Redesigning an antibody against Cas2

The target was the CRISPR-associated endoribonuclease Cas2 from Desulfovibrio.

Target sequence: MDGHYLVLYDIADNRRLARAASIVLDYGVRVQRSVYEVYLTQHTLQVLQCRLAAVIDPEEDGVKIFPLCESCAGRRRACGATLPQASEPLPWTVI

Starting antibody Fv, numbered sequentially along each chain: VH: EVQLVESGGGVVQPGRSLRLSCAASEFTFSDYTMHWVRQAPGKGLEWVALIIHPGNIKYYADSVKGRFTISRDNSKNTLYLQMNSLRAEDTAVYYCARLFFDTETGSFGLDVWGQGTTVTVSS VL: EIVMTQSPAFMSATPGDKVNISCKASQDIETDLNWYQQKPGEAAIFIIQEVSTVRPGISPRFSGSGYGTDFTLTINNIESEDAAYYFCLQTDELPWTFGGGTKVEIK

Co-folded model of the target and the binder:
Amino acid sequence: MDGHYLVLYDIADNRRLARAASIVLDYGVRVQRSVYEVYLTQHTLQVLQCRLAAVIDPEEDGVKIFPLCESCAGRRRACGATLPQASEPLPWTVI
Amino acid sequence: EVQLVESGGGVVQPGRSLRLSCAASEFTFSDYTMHWVRQAPGKGLEWVALIIHPGNIKYYADSVKGRFTISRDNSKNTLYLQMNSLRAEDTAVYYCARLFFDTETGSFGLDVWGQGTTVTVSS
Amino acid sequence: EIVMTQSPAFMSATPGDKVNISCKASQDIETDLNWYQQKPGEAAIFIIQEVSTVRPGISPRFSGSGYGTDFTLTINNIESEDAAYYFCLQTDELPWTFGGGTKVEIK
Repeated sequence: MDGHYLVLYDIADNRRLARAASIVLDYGVRVQRSVYEVYLTQHTLQVLQCRLAAVIDPEEDGVKIFPLCESCAGRRRACGATLPQASEPLPWTVI
Repeated sequence: EVQLVESGGGVVQPGRSLRLSCAASEFTFSDYTMHWVRQAPGKGLEWVALIIHPGNIKYYADSVKGRFTISRDNSKNTLYLQMNSLRAEDTAVYYCARLFFDTETGSFGLDVWGQGTTVTVSS
Repeated sequence: EIVMTQSPAFMSATPGDKVNISCKASQDIETDLNWYQQKPGEAAIFIIQEVSTVRPGISPRFSGSGYGTDFTLTINNIESEDAAYYFCLQTDELPWTFGGGTKVEIK
């Protein structure tokens, strides 16, 4: 699953936040506070996950990684599903 | 000393193309995200584009999207800006700049700037 | 995108003066605000990092303050070599945007 991803994190400590940012910046760019667009291969996705796990605190911190559509034809904007009617999954798009 | 030197500016007619270059020296260019910023005569600065160090993610200002292409050649320590379909409003001094990331605070900036290369688009 | 409004656009100062330059963001950017100095014909210089941190090699006469949407660059005991164009940059979200700049002249 090579391609673009969004990496979002909520890190409670400023030093862990800076270390996490330093790691993610090896693969992408910060598009807004705590939100990064990255390019990952199958292998580098696993490496990124391991590197982030080594610096976050699983009791206080969260990291989410979402794949993005490589094609921009028919660009769409999506919000996370909040209703039980998620029979039509919303795609995430790159801005 | 760390240095960025732009080149490739000139005078061109609307609708033409130019390619700007930015030569980097005295730092490991391949480790850094690079930016282009421009300044129209008598005006403020406008961010134009960025490219991350492996070159596979690029972002553009809306004013240039679809017309400009940022690229890099890490083996030559060189950043590029291909400017197509130039318009009078693209007249500016173009600067390349290096991304700064503070590993202690998590803050970002542009810490090294070139002296700029002038692009004039006029009939 | 975030609009950065800088004032005044121009000011004239006398050596020894204290000068304040304002930068206001159209939305909360917390502390993602930098200051730059640019002299005519020269590359811009990164002078204040993250609102208030003076960059290495920059005179301690420079200081910064603010949070959220309102930010100030202060130059104490202004000297003739401080004549320059000053601008802020928000780095909170792409596209990064600059203030309109303040040209400072010294009498």

Every structure and binding outcome here was computed rather than measured.

1. The first variant combined heavy Leu50Phe + Glu104Gln + Phe108Leu. Leu50 had rested on target Val29, Glu104 had formed a salt bridge with target Arg15, and Phe108 had covered target Leu25 and Arg30. It was a far poorer predicted binder than the starting baseline. No reliable pose emerged, so no single swap could be blamed.

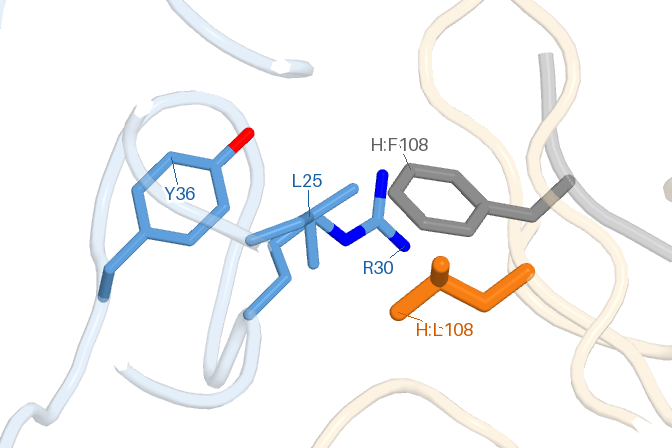
Heavy Phe108Leu, with the old side chain in gray, the new one in orange, and target Leu25, Arg30 and Tyr36 in blue. Throughout, dashed lines are the polar contacts of just the one model drawn; only those that persist from model to model count as bonds in the text.

2. Next came heavy His53Arg + Phe108Tyr with light Glu30Asp. His53 had hydrogen-bonded to the backbone of target Asp26, Phe108 had touched target Leu25 and Arg30, and Glu30 had paired with target Arg33. The variant ranked worse, and its placement was too uncertain to show why.

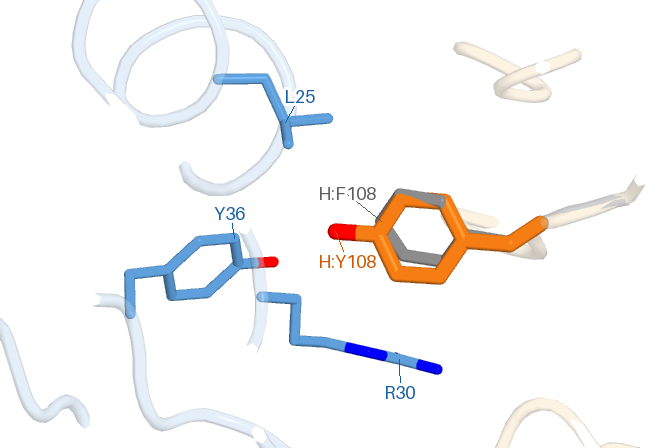
Heavy Phe108Tyr, overlaid on the earlier pose, near target Leu25, Arg30 and Tyr36.

3. Heavy Tyr59Asn + light Leu94Ala changed two residues lying against target Val31. Tyr59 had also touched target Val29 and hydrogen-bonded to target Glu37. The calculation strongly disfavored the pair and gave no dependable pose. Shrinking both side chains may have stripped nonpolar cover from the target's strand.

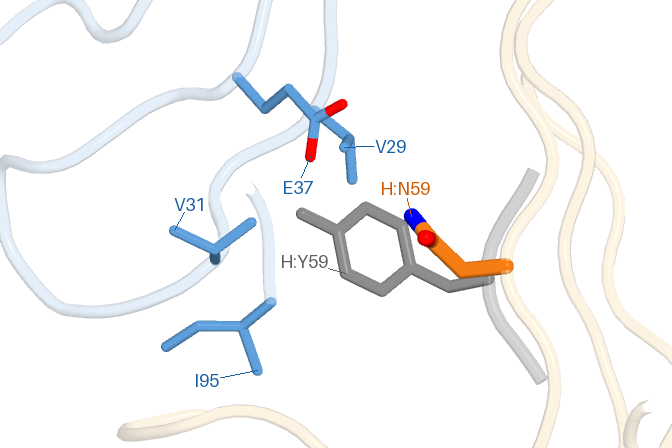
Heavy Tyr59Asn, overlaid on the earlier pose, near target Val29, Val31 and Glu37.

4. Heavy Asn56Thr altered a CDR-H2 residue that sat against target Tyr39. It was predicted to strengthen binding and became the baseline. Threonine kept that contact, while light Asp32 lost its salt bridge to target Arg33. Threonine's methyl group may have suited the aromatic ring better than an amide did.

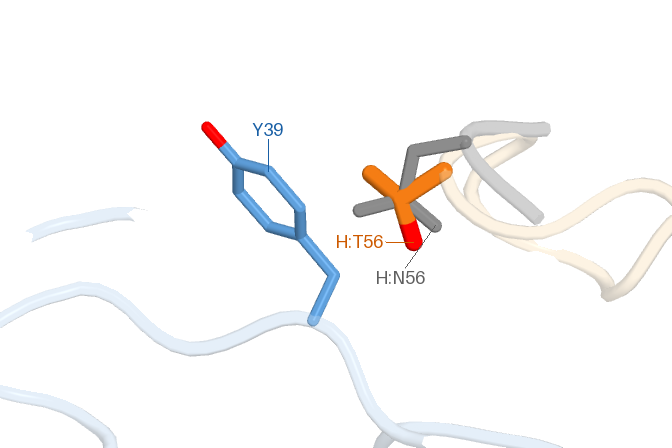
Heavy Asn56Thr beside target Tyr39.

5. Light Glu93Ala trimmed a CDR-L3 side chain that touched target Gln32. The ranking was essentially unchanged, and the swap was not kept. Alanine still reached Gln32, suggesting that this contact needed neither length nor charge.

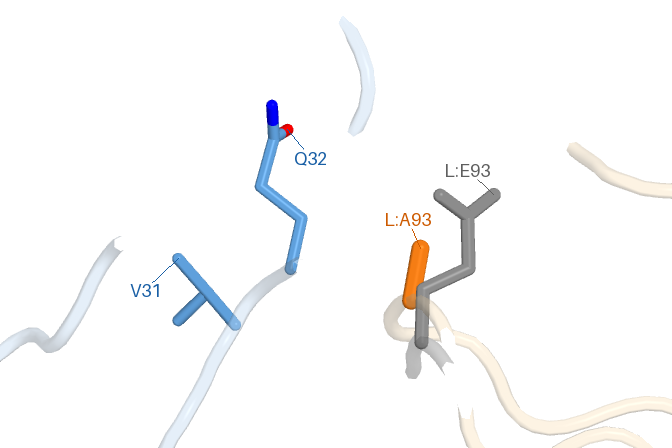
Light Glu93Ala beside target Val31 and Gln32.

6. In heavy Pro54Lys + light Glu30Asp, the proline had only grazed target Asp26, while the glutamate had formed a salt bridge with target Arg33. This was a better predicted binder, and both swaps were carried forward. Lys54 hydrogen-bonded to the backbone of target Asp26, and Asp30 stayed against target Arg33 without the bridge. The new bond plausibly helped, though neither swap was tested alone.

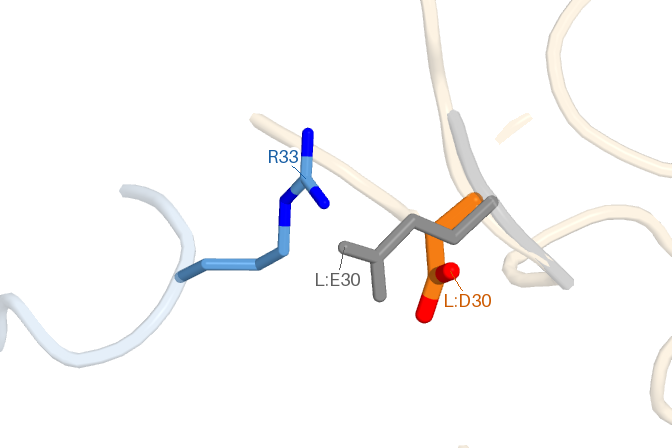
Light Glu30Asp beside target Arg33.

7. Heavy Thr56Ser + Ile57Leu changed neighbors that both touched target Tyr39, with Ile57 also reaching target Glu37 and Val38. The pair was predicted to destabilize the complex. Serine kept its contact, but leucine shifted to target Gly28, Val29 and Glu37. Either the missing methyl or leucine's different branching could have loosened the fit.

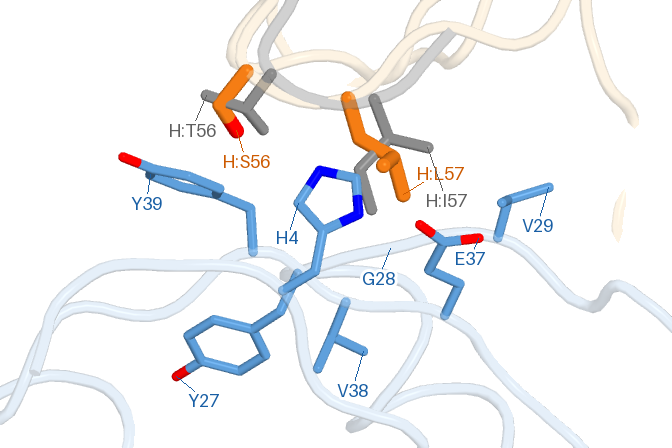
Heavy Thr56Ser + Ile57Leu near target Gly28, Val29, Glu37, Val38 and Tyr39.

8. Heavy Ile52Asn + Thr103Glu came with light Glu93Ala. Ile52 had lain against target Gly28, Thr103 had brushed target Ala18, and Glu93 had touched target Gln32. The variant ranked about level with the baseline, which stayed. Asn52 met target Val29, Glu103 skimmed target Ala18 and Ser22, and Ala93 kept its contact. Heavy Ile57 moved from target Tyr39 to Gly28 and Val29, and the light chain lost some contact with target Arg33. Gains and losses may have canceled.

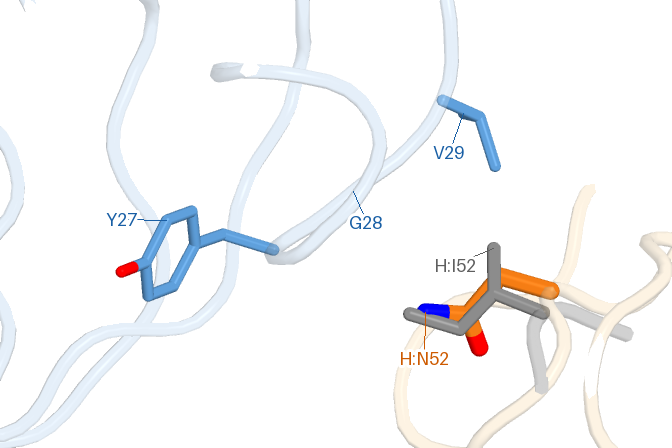
Heavy Ile52Asn near target Tyr27, Gly28 and Val29.

9. Heavy Phe108Asp + light Glu93Gln replaced the ring on target Leu25 and Arg30 and the acid beside target Gln32. The swaps were predicted to weaken binding. Asp108 formed a salt bridge with target Arg30 but left Leu25, while Gln93 kept its contact. A charge pair apparently could not make up for the ring's nonpolar packing.

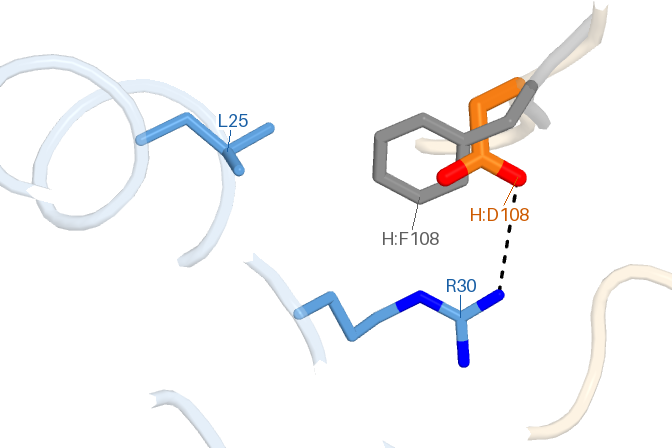
Heavy Phe108Asp beside target Leu25 and Arg30.

10. Heavy Tyr59Glu + Phe101Met was joined by light Glu93Ile. Tyr59 had contacted target Val29, Val31, Glu37 and Arg76, Phe101 had lain along the target helix at Ala21, Ser22 and Leu25, and Glu93 had met target Gln32. The variant ranked far worse and had no trustworthy pose. Repulsion between the new heavy Glu59 and target Glu37 was one possible cause.

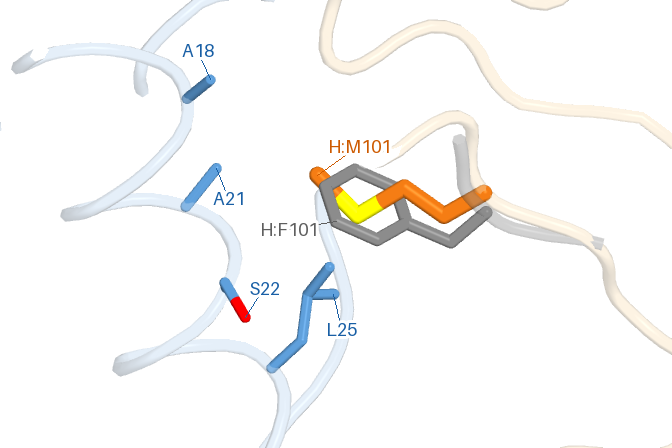
Heavy Phe101Met, overlaid on the earlier pose, near target Ala21, Ser22 and Leu25.

11. Heavy Ile57Leu + light Asp28Ser changed the isoleucine spanning target Glu37 to Tyr39 and an aspartate with a backbone hydrogen bond to target Arg33. The calculation disfavored it. Leucine kept those contacts and added target His4 and Gly28, while Ser28 made no lasting contact. Light Asp30 and Asp32 gained salt bridges to target Arg33, so the contacts did not readily explain the decline.

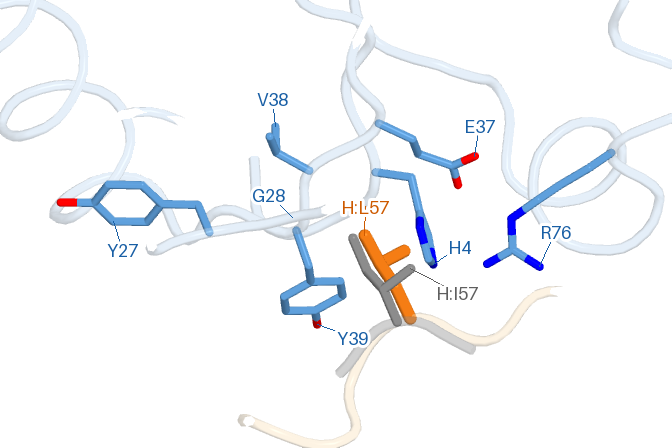
Heavy Ile57Leu near target His4, Gly28, Glu37, Val38 and Tyr39.

12. Heavy Phe108Tyr + light Asp92Trp altered the ring over target Leu25 and Arg30 and an acid that formed a salt bridge with target Arg33. The result was a much poorer predicted binder with no reliable pose. Tryptophan could not supply the charge pairing and may have crowded the site, although the tyrosine could also have contributed.

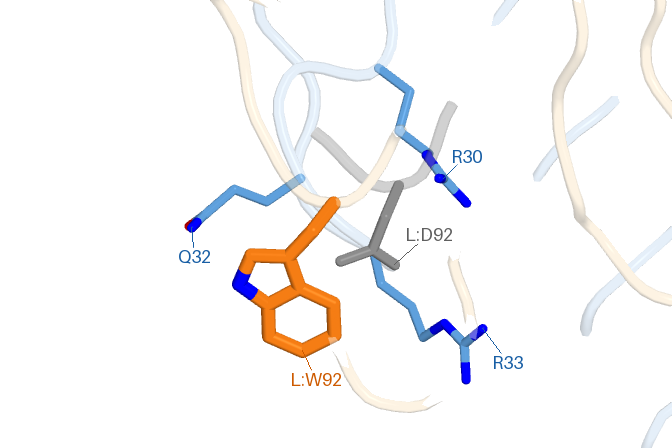
Light Asp92Trp near target Arg30, Gln32 and Arg33.

13. Heavy Tyr59His + Thr103Ala accompanied light Glu93Ala. Tyr59 had hydrogen-bonded to target Glu37 amid broader packing, Thr103 had grazed target Ala18, and Glu93 had touched target Gln32. The variant was predicted to stabilize the complex, and all three swaps entered the baseline. Histidine kept only the hydrogen bond, and both alanines retained their predecessors' contacts. A smaller ring seemed sufficient, but the contacts did not reveal the source of the gain.

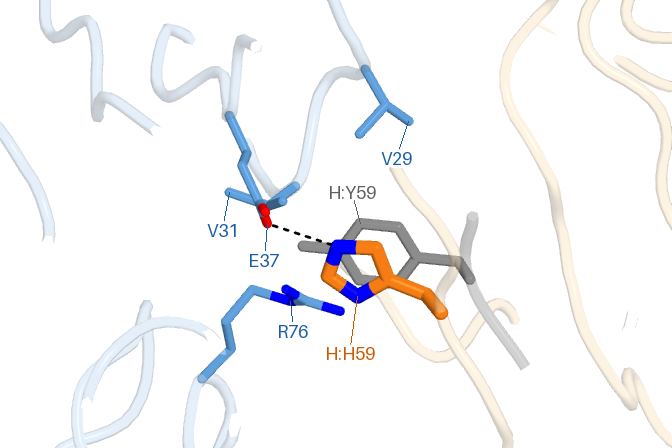
Heavy Tyr59His near target Val29, Val31, Glu37 and Arg76.

14. Heavy Ile52Asn + light Thr91Asn introduced two amides. Ile52 had rested on target Gly28 and Val29, and Thr91 had made a backbone hydrogen bond to target Arg30. Predicted binding weakened sharply, and no dependable pose was found. Losing isoleucine's nonpolar contact was a possible cause, though variant 8 had tolerated that swap.

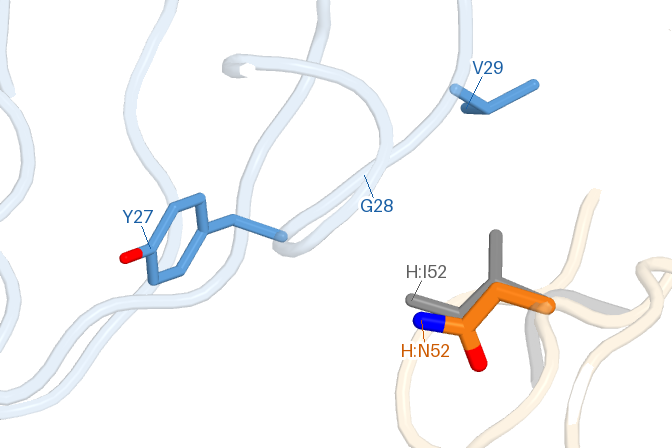
Heavy Ile52Asn, overlaid on the earlier pose, near target Tyr27, Gly28 and Val29.

15. Heavy Ile52Asn + His59Tyr with light Thr91Asn repeated those swaps and put tyrosine where histidine had bonded to target Glu37. It ranked far below the baseline. Tyr59 regained its broad packing and bonded to target Glu37 and Arg76, and Asn91 kept the backbone bond. Asn52 only skimmed target Gly28 and Val29, a loss that may have outweighed the added contacts.

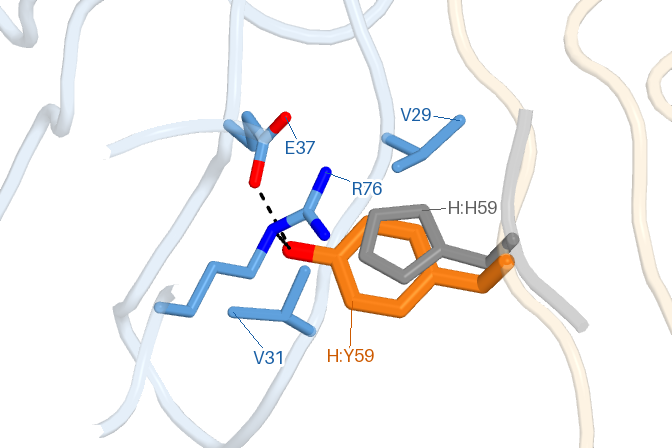
Heavy His59Tyr near target Val29, Val31, Glu37 and Arg76.

16. Heavy Ile52Asn + His59Tyr changed the same contacts with target Gly28, Val29 and Glu37 while leaving the light chain alone. It was strongly disfavored by the calculation and could not be placed reliably. It differed from variant 8 only in having alanine rather than glutamate at heavy 103, hinting that context mattered, although the two faced different baselines.

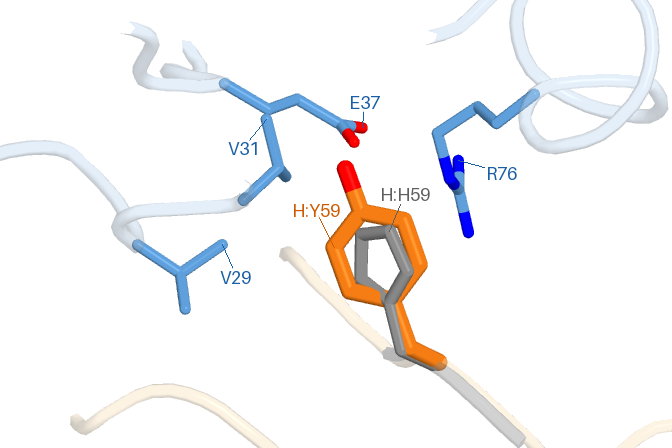
Heavy His59Tyr, overlaid on the earlier pose, near target Val29, Val31, Glu37 and Arg76.

17. Heavy Ile52Asn alone replaced the side chain on target Gly28 and Val29. It was predicted to destabilize the complex greatly, leaving no convincing pose. This swap was therefore enough to cause a large decline in this baseline. A polar amide probably suited that nonpolar patch poorly, though the contacts left its tolerance in variant 8 unexplained.

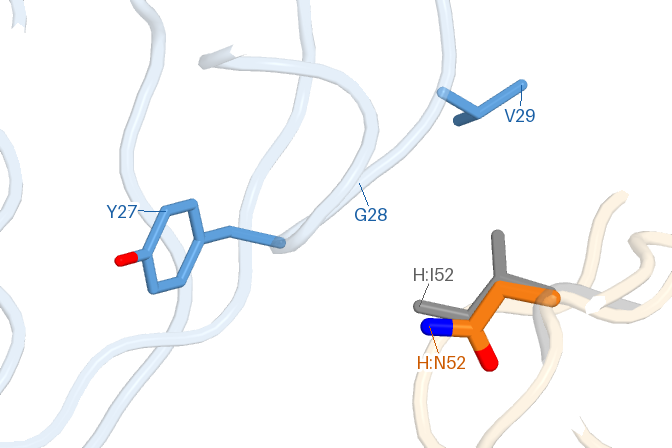
Heavy Ile52Asn, overlaid on the earlier pose, beside target Tyr27, Gly28 and Val29.

The best design was variant 13, carrying heavy Pro54Lys + Asn56Thr + Tyr59His + Thr103Ala and light Glu30Asp + Glu93Ala. It was a far better predicted binder than the start, with an interface modelled at moderate confidence.

Final sequence: VH: EVQLVESGGGVVQPGRSLRLSCAASEFTFSDYTMHWVRQAPGKGLEWVALIIHKGTIKHYADSVKGRFTISRDNSKNTLYLQMNSLRAEDTAVYYCARLFFDAETGSFGLDVWGQGTTVTVSS VL: EIVMTQSPAFMSATPGDKVNISCKASQDIDTDLNWYQQKPGEAAIFIIQEVSTVRPGISPRFSGSGYGTDFTLTINNIESEDAAYYFCLQTDALPWTFGGGTKVEIK

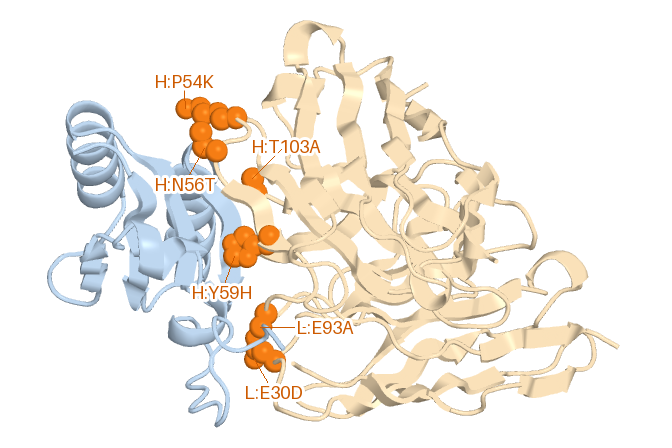
The whole final complex, with the target in pale blue, the binder in pale orange, and side chains that differ from the start as orange spheres.

The predictions favored nonpolar heavy-chain cover over the target's strands: Leu50 and Ile52 at target Gly28 and Val29, and the branched Thr56 and Ile57 along target Glu37 to Tyr39. Heavy 59 did best with a ring able to hydrogen-bond to target Glu37, and heavy 101 and 108 with phenylalanines around target Leu25. Heavy His53 bonded to the backbone of target Asp26, whereas the similar bond from heavy Lys54 did not persist in the final model.

On the light chain, the favored design paired Asp32 and Asp92 with target Arg30 and Arg33, supported by backbone hydrogen bonds from light Asp28, Thr91, Asp92 and Leu94. Alanine sufficed at light 93 and heavy 103.

The clearest swap to avoid in the final design was heavy Ile52Asn. The calculations also disfavored variants with leucine at heavy 57, asparagine or glutamate at heavy 59, tryptophan at light 92, or any tested replacement of heavy Phe108, although each of these appeared only alongside other swaps.